Q: How does a binder grip a mostly helical surface where glutamates and lysines are mixed with prolines, a phenylalanine and isoleucines? It has to cover the nonpolar parts without stranding a charge. That is the problem posed by this site on a YCII-related domain-containing protein from Sordariomycetes, and the binder is a nanobody.

The target sequence is: MSLFRRLNPIATQFTSIPLPARTLLRPSIASSSAPRHPSFPGIISPIRTMATPAKKTEWLVVIPDKEGVHEKRLEVRPKHFEGIKPFEESGKFKMGGAVLNEVPKDGNPQNFSFYGSTIIVVADTKEEVLDIIKKDIYTENGVWDIEKVQIWPVLLAFRNP

The starting nanobody is: QVQLVESGGGSVQAGGSLRLSCAASGSVSNIYNMGWYRQAPGKQRELVAAISNNGLIVYADFVKGRFTISRDNAKNTVYLQMNSLKPEDTAVYYCKAVKKDDRDPSKVYSYWGQGTQVTVSS

A: Every structure and effect here is computed rather than measured, by comparing how well predicted interfaces rate. Numbering runs sequentially along each chain, not by an antibody scheme. Each round alters the incumbent, the best design so far.

At the start, the nanobody's framework residues Y37 and L47 meet target E89, and CDR2 lies across target P86, F87, I132 and K135. CDR1 and CDR3 face the helical stretch from target E75 to E82.

Q: What comes of S110D, in CDR3?

A: It is computed to be strongly unfavorable. Binder S110 only grazes target E82, and with aspartate there the prediction finds no reliable binding arrangement. There are no new contacts to inspect, but repulsion between neighboring carboxylates is a reasonable inference. The starting design stays.

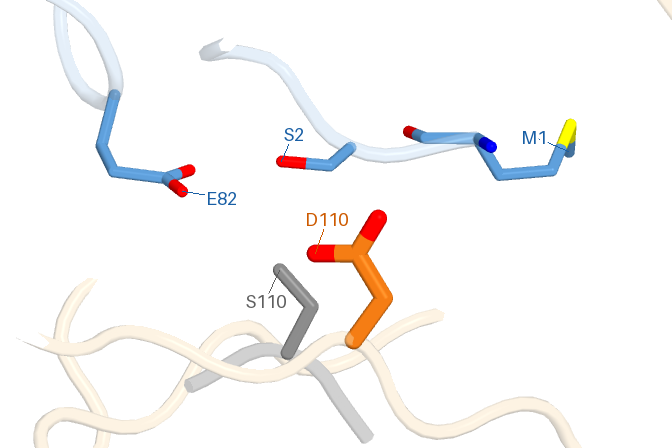
S110D is shown with target E82, with the old side chain gray, the new one orange and target residues blue, as in all the close-ups. The close-ups each come from a single predicted structure, whose polar contacts are dashed; the description keeps to bonds found in a majority of the models.

Q: How does V58I fare, in CDR2?

A: This swap is computed to be unfavorable and is dropped. Binder V58 rests against target P86, F87 and K92. Isoleucine keeps those partners and reaches S90 too, so the contacts alone don't explain the loss. The extra carbon may crowd a space that valine already fills.

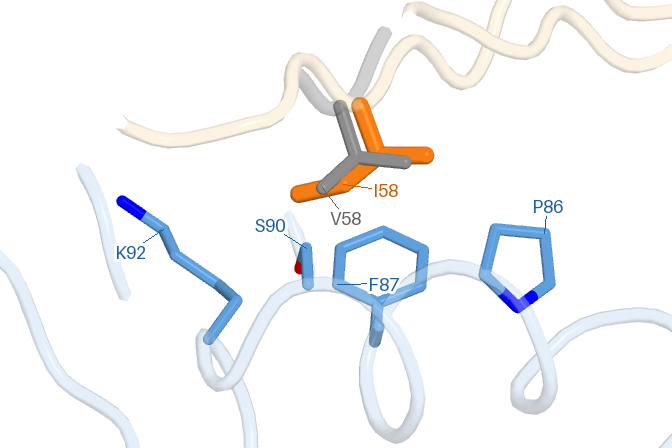
V58I is shown with target P86, F87, S90 and K92.

Q: And P105E, in CDR3?

A: The computed effect is favorable, and this design becomes the incumbent. Proline and glutamate both lie against target E75, which leaves the gain unexplained by contacts. Glutamate may suit the nearby target lysines, such as K79, or removing proline may let the loop settle differently.

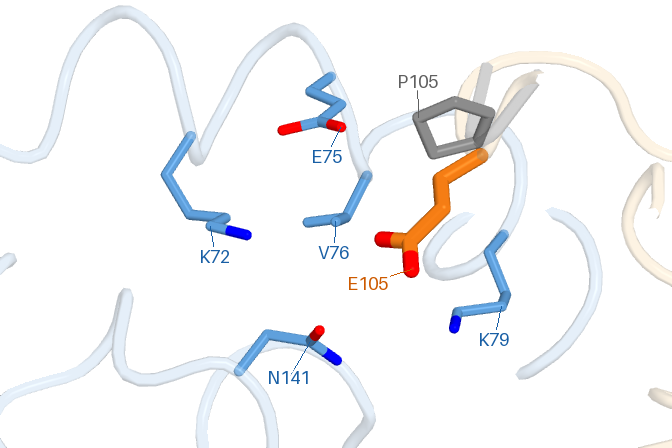
P105E is shown with target K72, E75, V76 and K79.

Q: What happens with N54I, in CDR2?

A: It is computed to be highly unfavorable, so N54 stays. The binder's asparagine lies against target K135 and hydrogen-bonds to both that residue's backbone and E140. Isoleucine is similar in size, but its side chain cannot make these bonds. Their loss plausibly explains why the variant has no dependable pose.

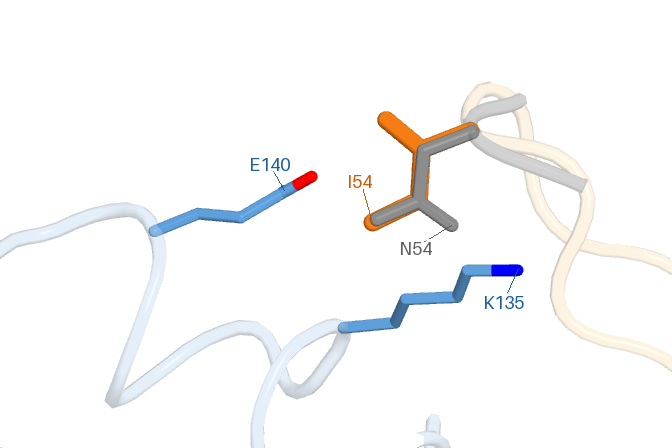
N54I, laid onto the earlier design's pose, is shown with target K135 and E140.

Q: What does V98S do, in CDR3?

A: The swap is computed to be about neutral, and the incumbent stands. Binder V98 leans on target E82; serine keeps that contact and adds a hydrogen bond. Binder S110 also bonds to E82, and binder Y32 now touches it. However, Y32 loses its hydrogen bond to the backbone of target K79 and its contact with I137. The gains and losses appear to cancel.

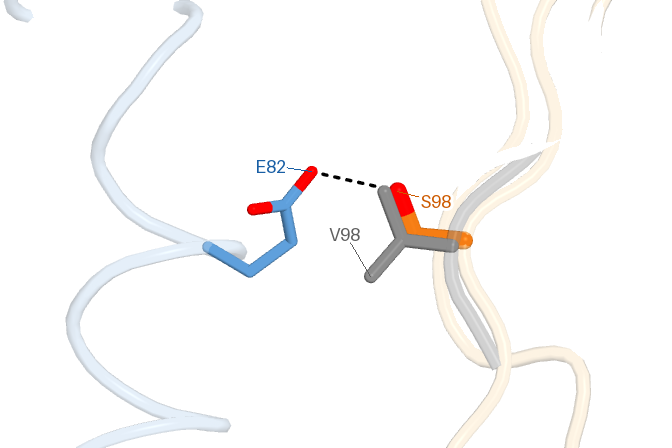
V98S is shown with target E82.

Q: How about N54Y, in CDR2?

A: A large unfavorable effect is computed, and the swap is discarded. The pose becomes too uncertain to read. Tyrosine can hydrogen-bond, but its hydroxyl sits at the far end of a bulky ring. It probably cannot reproduce the short reach from binder N54 to target E140 and the K135 backbone.

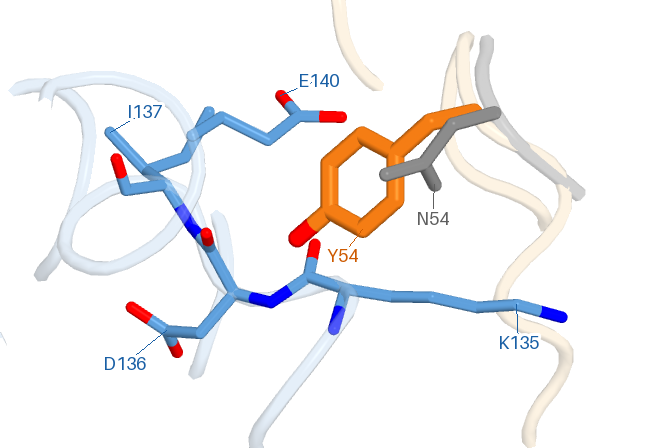
N54Y, laid onto the earlier design's pose, is shown with target K135, D136, I137 and E140.

Q: What is the result of Y32Q, in CDR1?

A: It is computed to be unfavorable, so the tyrosine remains. Binder Y32 hydrogen-bonds to the backbone of target K79 and nestles against K79 and I137. Glutamine preserves both interactions with K79 but loses I137. This suggests that the ring's nonpolar surface supplies something the hydrogen bond alone does not.

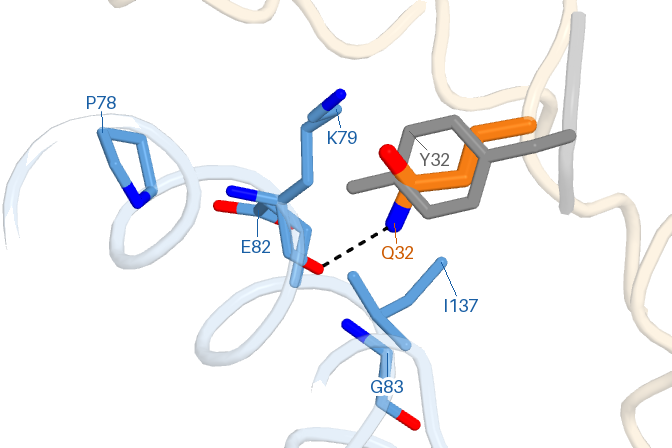
Y32Q is shown with target P78, K79, E82, G83 and I137.

Q: What about V58I, now that the incumbent carries P105E?

A: Here it is computed to be strongly unfavorable, and valine is kept. As before, isoleucine adds target S90 to the valine's contacts with P86, F87 and K92. Crowding remains a possible cause, though nothing in these contacts shows why the penalty is larger this time.

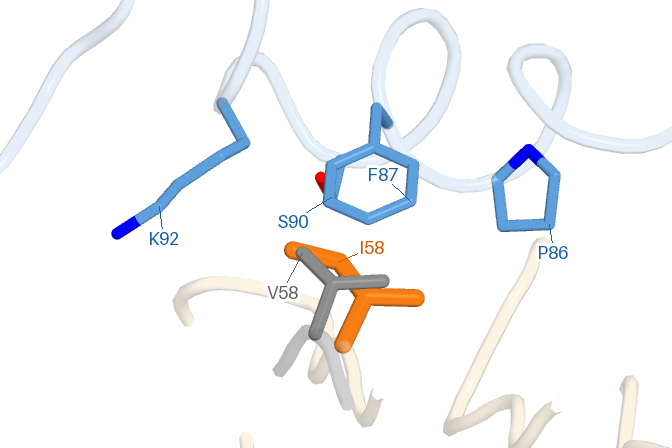
V58I is shown in this background with target P86, F87, S90 and K92.

Q: How does the pair V98S/S106T turn out, both in CDR3?

A: Together they are computed to be unfavorable, and neither is kept. Binder S106 only brushes target E75 and P78, whereas threonine sits against E75. Position 98 goes from firm contact with target E82 to a glancing one. Binder Y32 gains E82 but loses its bond to the K79 backbone, and binder E105 loses E75. V98S alone is about neutral, so the cost may come from threonine or from the combination.

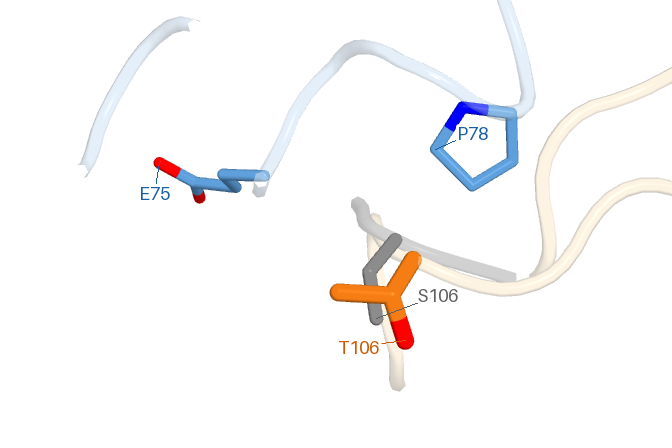
S106T, from the V98S/S106T pair, is shown with target E75 and P78.

Q: And G55E/S106R, in CDR2 and CDR3 respectively?

A: This pair is computed to be favorable, and both swaps join P105E in the incumbent. Binder position 55 just skims target K135, whether it is glycine or glutamate. At binder position 106, arginine replaces serine's faint touch with real contact against target E75. Each new charge lies near an opposite one, which may help, although neither forms a salt bridge. Since the swaps arrive together, neither can take the credit.

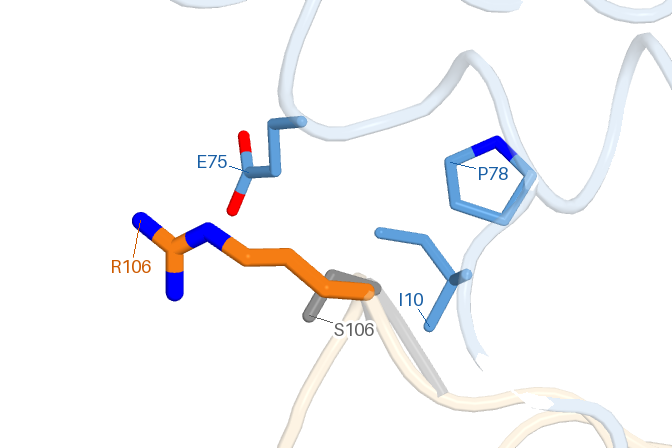
S106R, from the G55E/S106R pair, is shown with target E75 and P78, the old binder laid onto the new pose.

Q: Where does L56E lead, in CDR2?

A: The outcome is computed to be strongly unfavorable, and leucine stays. Binder L56 tucks against target F87, I132 and K135, while the glutamate variant cannot be placed with confidence. Despite the lysine, this is a largely nonpolar niche, and burying a carboxylate there is likely to be costly.

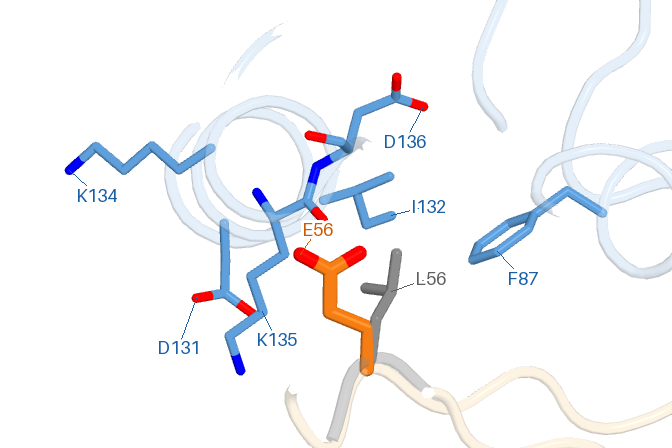
L56E, laid onto the earlier design's pose, is shown with target F87, I132 and K135.

Q: What does N33F bring, in CDR1?

A: An unfavorable change is computed, leaving the incumbent as it is. Binder N33 scarcely meets target E82 and G83, and phenylalanine presses against G83 and P86. Meanwhile, binder K100 comes close to the like charge of target K79. That repulsion, or the ring's bulk, may outweigh the added contact.

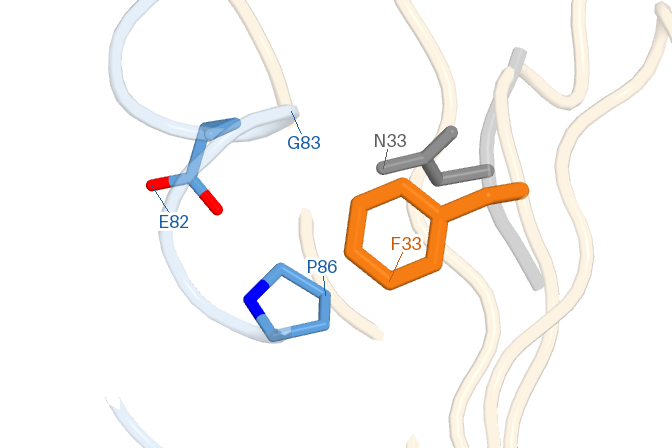
N33F is shown with target E82, G83 and P86.

Q: How does L56F do, in CDR2?

A: It is computed to be highly unfavorable and is not kept. Leucine's fit against target F87, I132 and K135 gives way to an unreliable pose. Since both glutamate and phenylalanine fare badly, nonpolar character alone seems insufficient. The niche probably also needs something of leucine's size and shape.

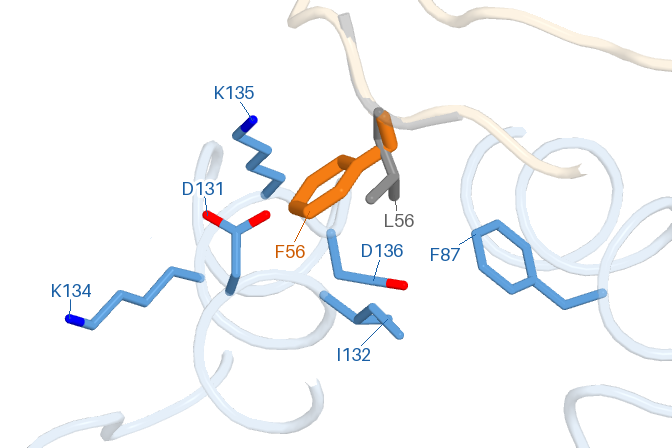
L56F, laid onto the earlier design's pose, is shown with target F87, I132 and K135.

Q: What about N54Y, with G55E/S106R now in place?

A: Once more it is computed to be strongly unfavorable, and asparagine remains. No trustworthy pose replaces the one in which binder N54 bonds to target E140 and the K135 backbone. The new neighbor at position 55 does not appear to relax the need for a compact polar side chain.

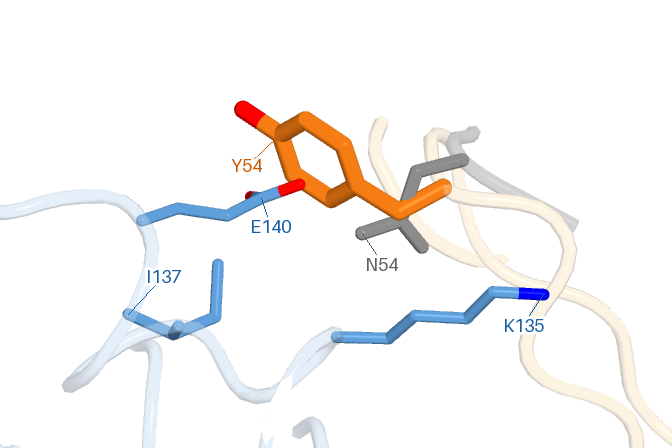
N54Y in this background, laid onto the earlier design's pose, is shown with target K135, I137 and E140.

Q: What follows from K100P, in CDR3?

A: The swap is computed to be favorable and enters the incumbent. Lysine and proline both contact target K79, but proline removes a positive charge beside it and may stiffen the loop. The pose also shifts. Binder Y32 gains target G83 while losing its bond to the K79 backbone. Binder N54 trades close contact with K135 for E140, keeping its hydrogen bonds, and binder E105 leaves E75. Charge relief is a plausible cause, but it cannot be separated from this rearrangement.

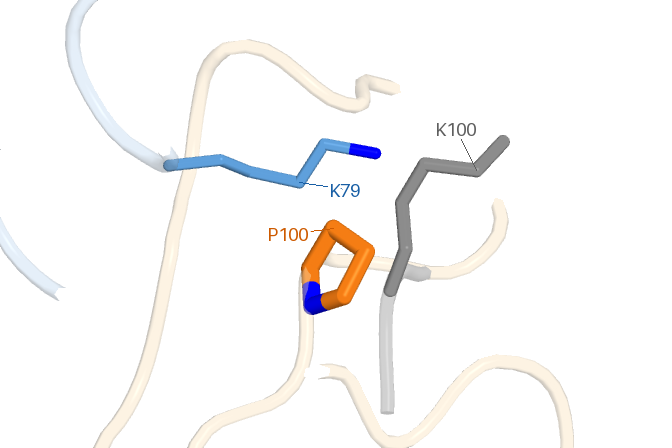
K100P is shown with target K79.

Q: Which design is best overall?

A: The one carrying G55E/K100P/P105E/R106, where R106 comes from the S106R swap. It is computed to be far more favorable than the start, with a confidently predicted interface in which binder E105 forms a salt bridge with target K79.

Its sequence is: QVQLVESGGGSVQAGGSLRLSCAASGSVSNIYNMGWYRQAPGKQRELVAAISNNELIVYADFVKGRFTISRDNAKNTVYLQMNSLKPEDTAVYYCKAVKPDDRDERKVYSYWGQGTQVTVSS

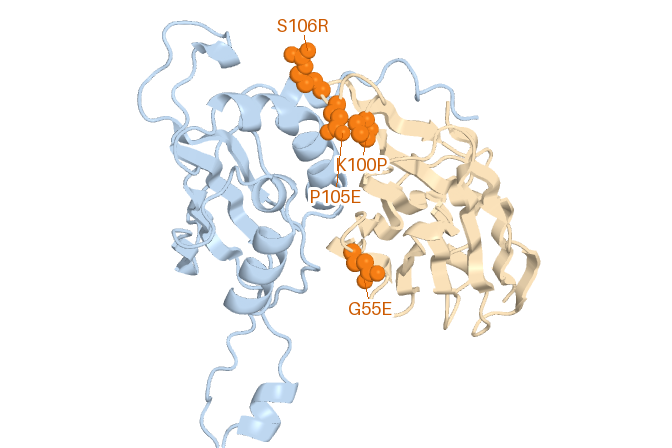
The final complex is shown with the target pale blue, the binder pale orange and side chains that differ from the start as orange spheres.

Q: So what does this target want from a binder?

A: The predictions favor a closely fitted CDR2: asparagine at binder position 54 for target E140 and the K135 backbone, leucine at 56 for F87 and I132, and valine at 58 for P86 and F87. They also favor the ring of binder Y32 against target K79 and I137. Binder Y37, L47, A50 and V108 contribute contacts too, though no swap tests them.

In CDR3, they favor an uncharged proline at 100 and glutamate at 105, both facing target K79. Arginine at 106 beside target E75 is supported only together with glutamate at 55, while 98 accepts valine or, as a lone swap, serine.

They argue against aspartate at 110 near target E82, a charge at 56, nonpolar or bulky replacements at 54, and added bulk at 33, 56 or 58, even where it brings more contact.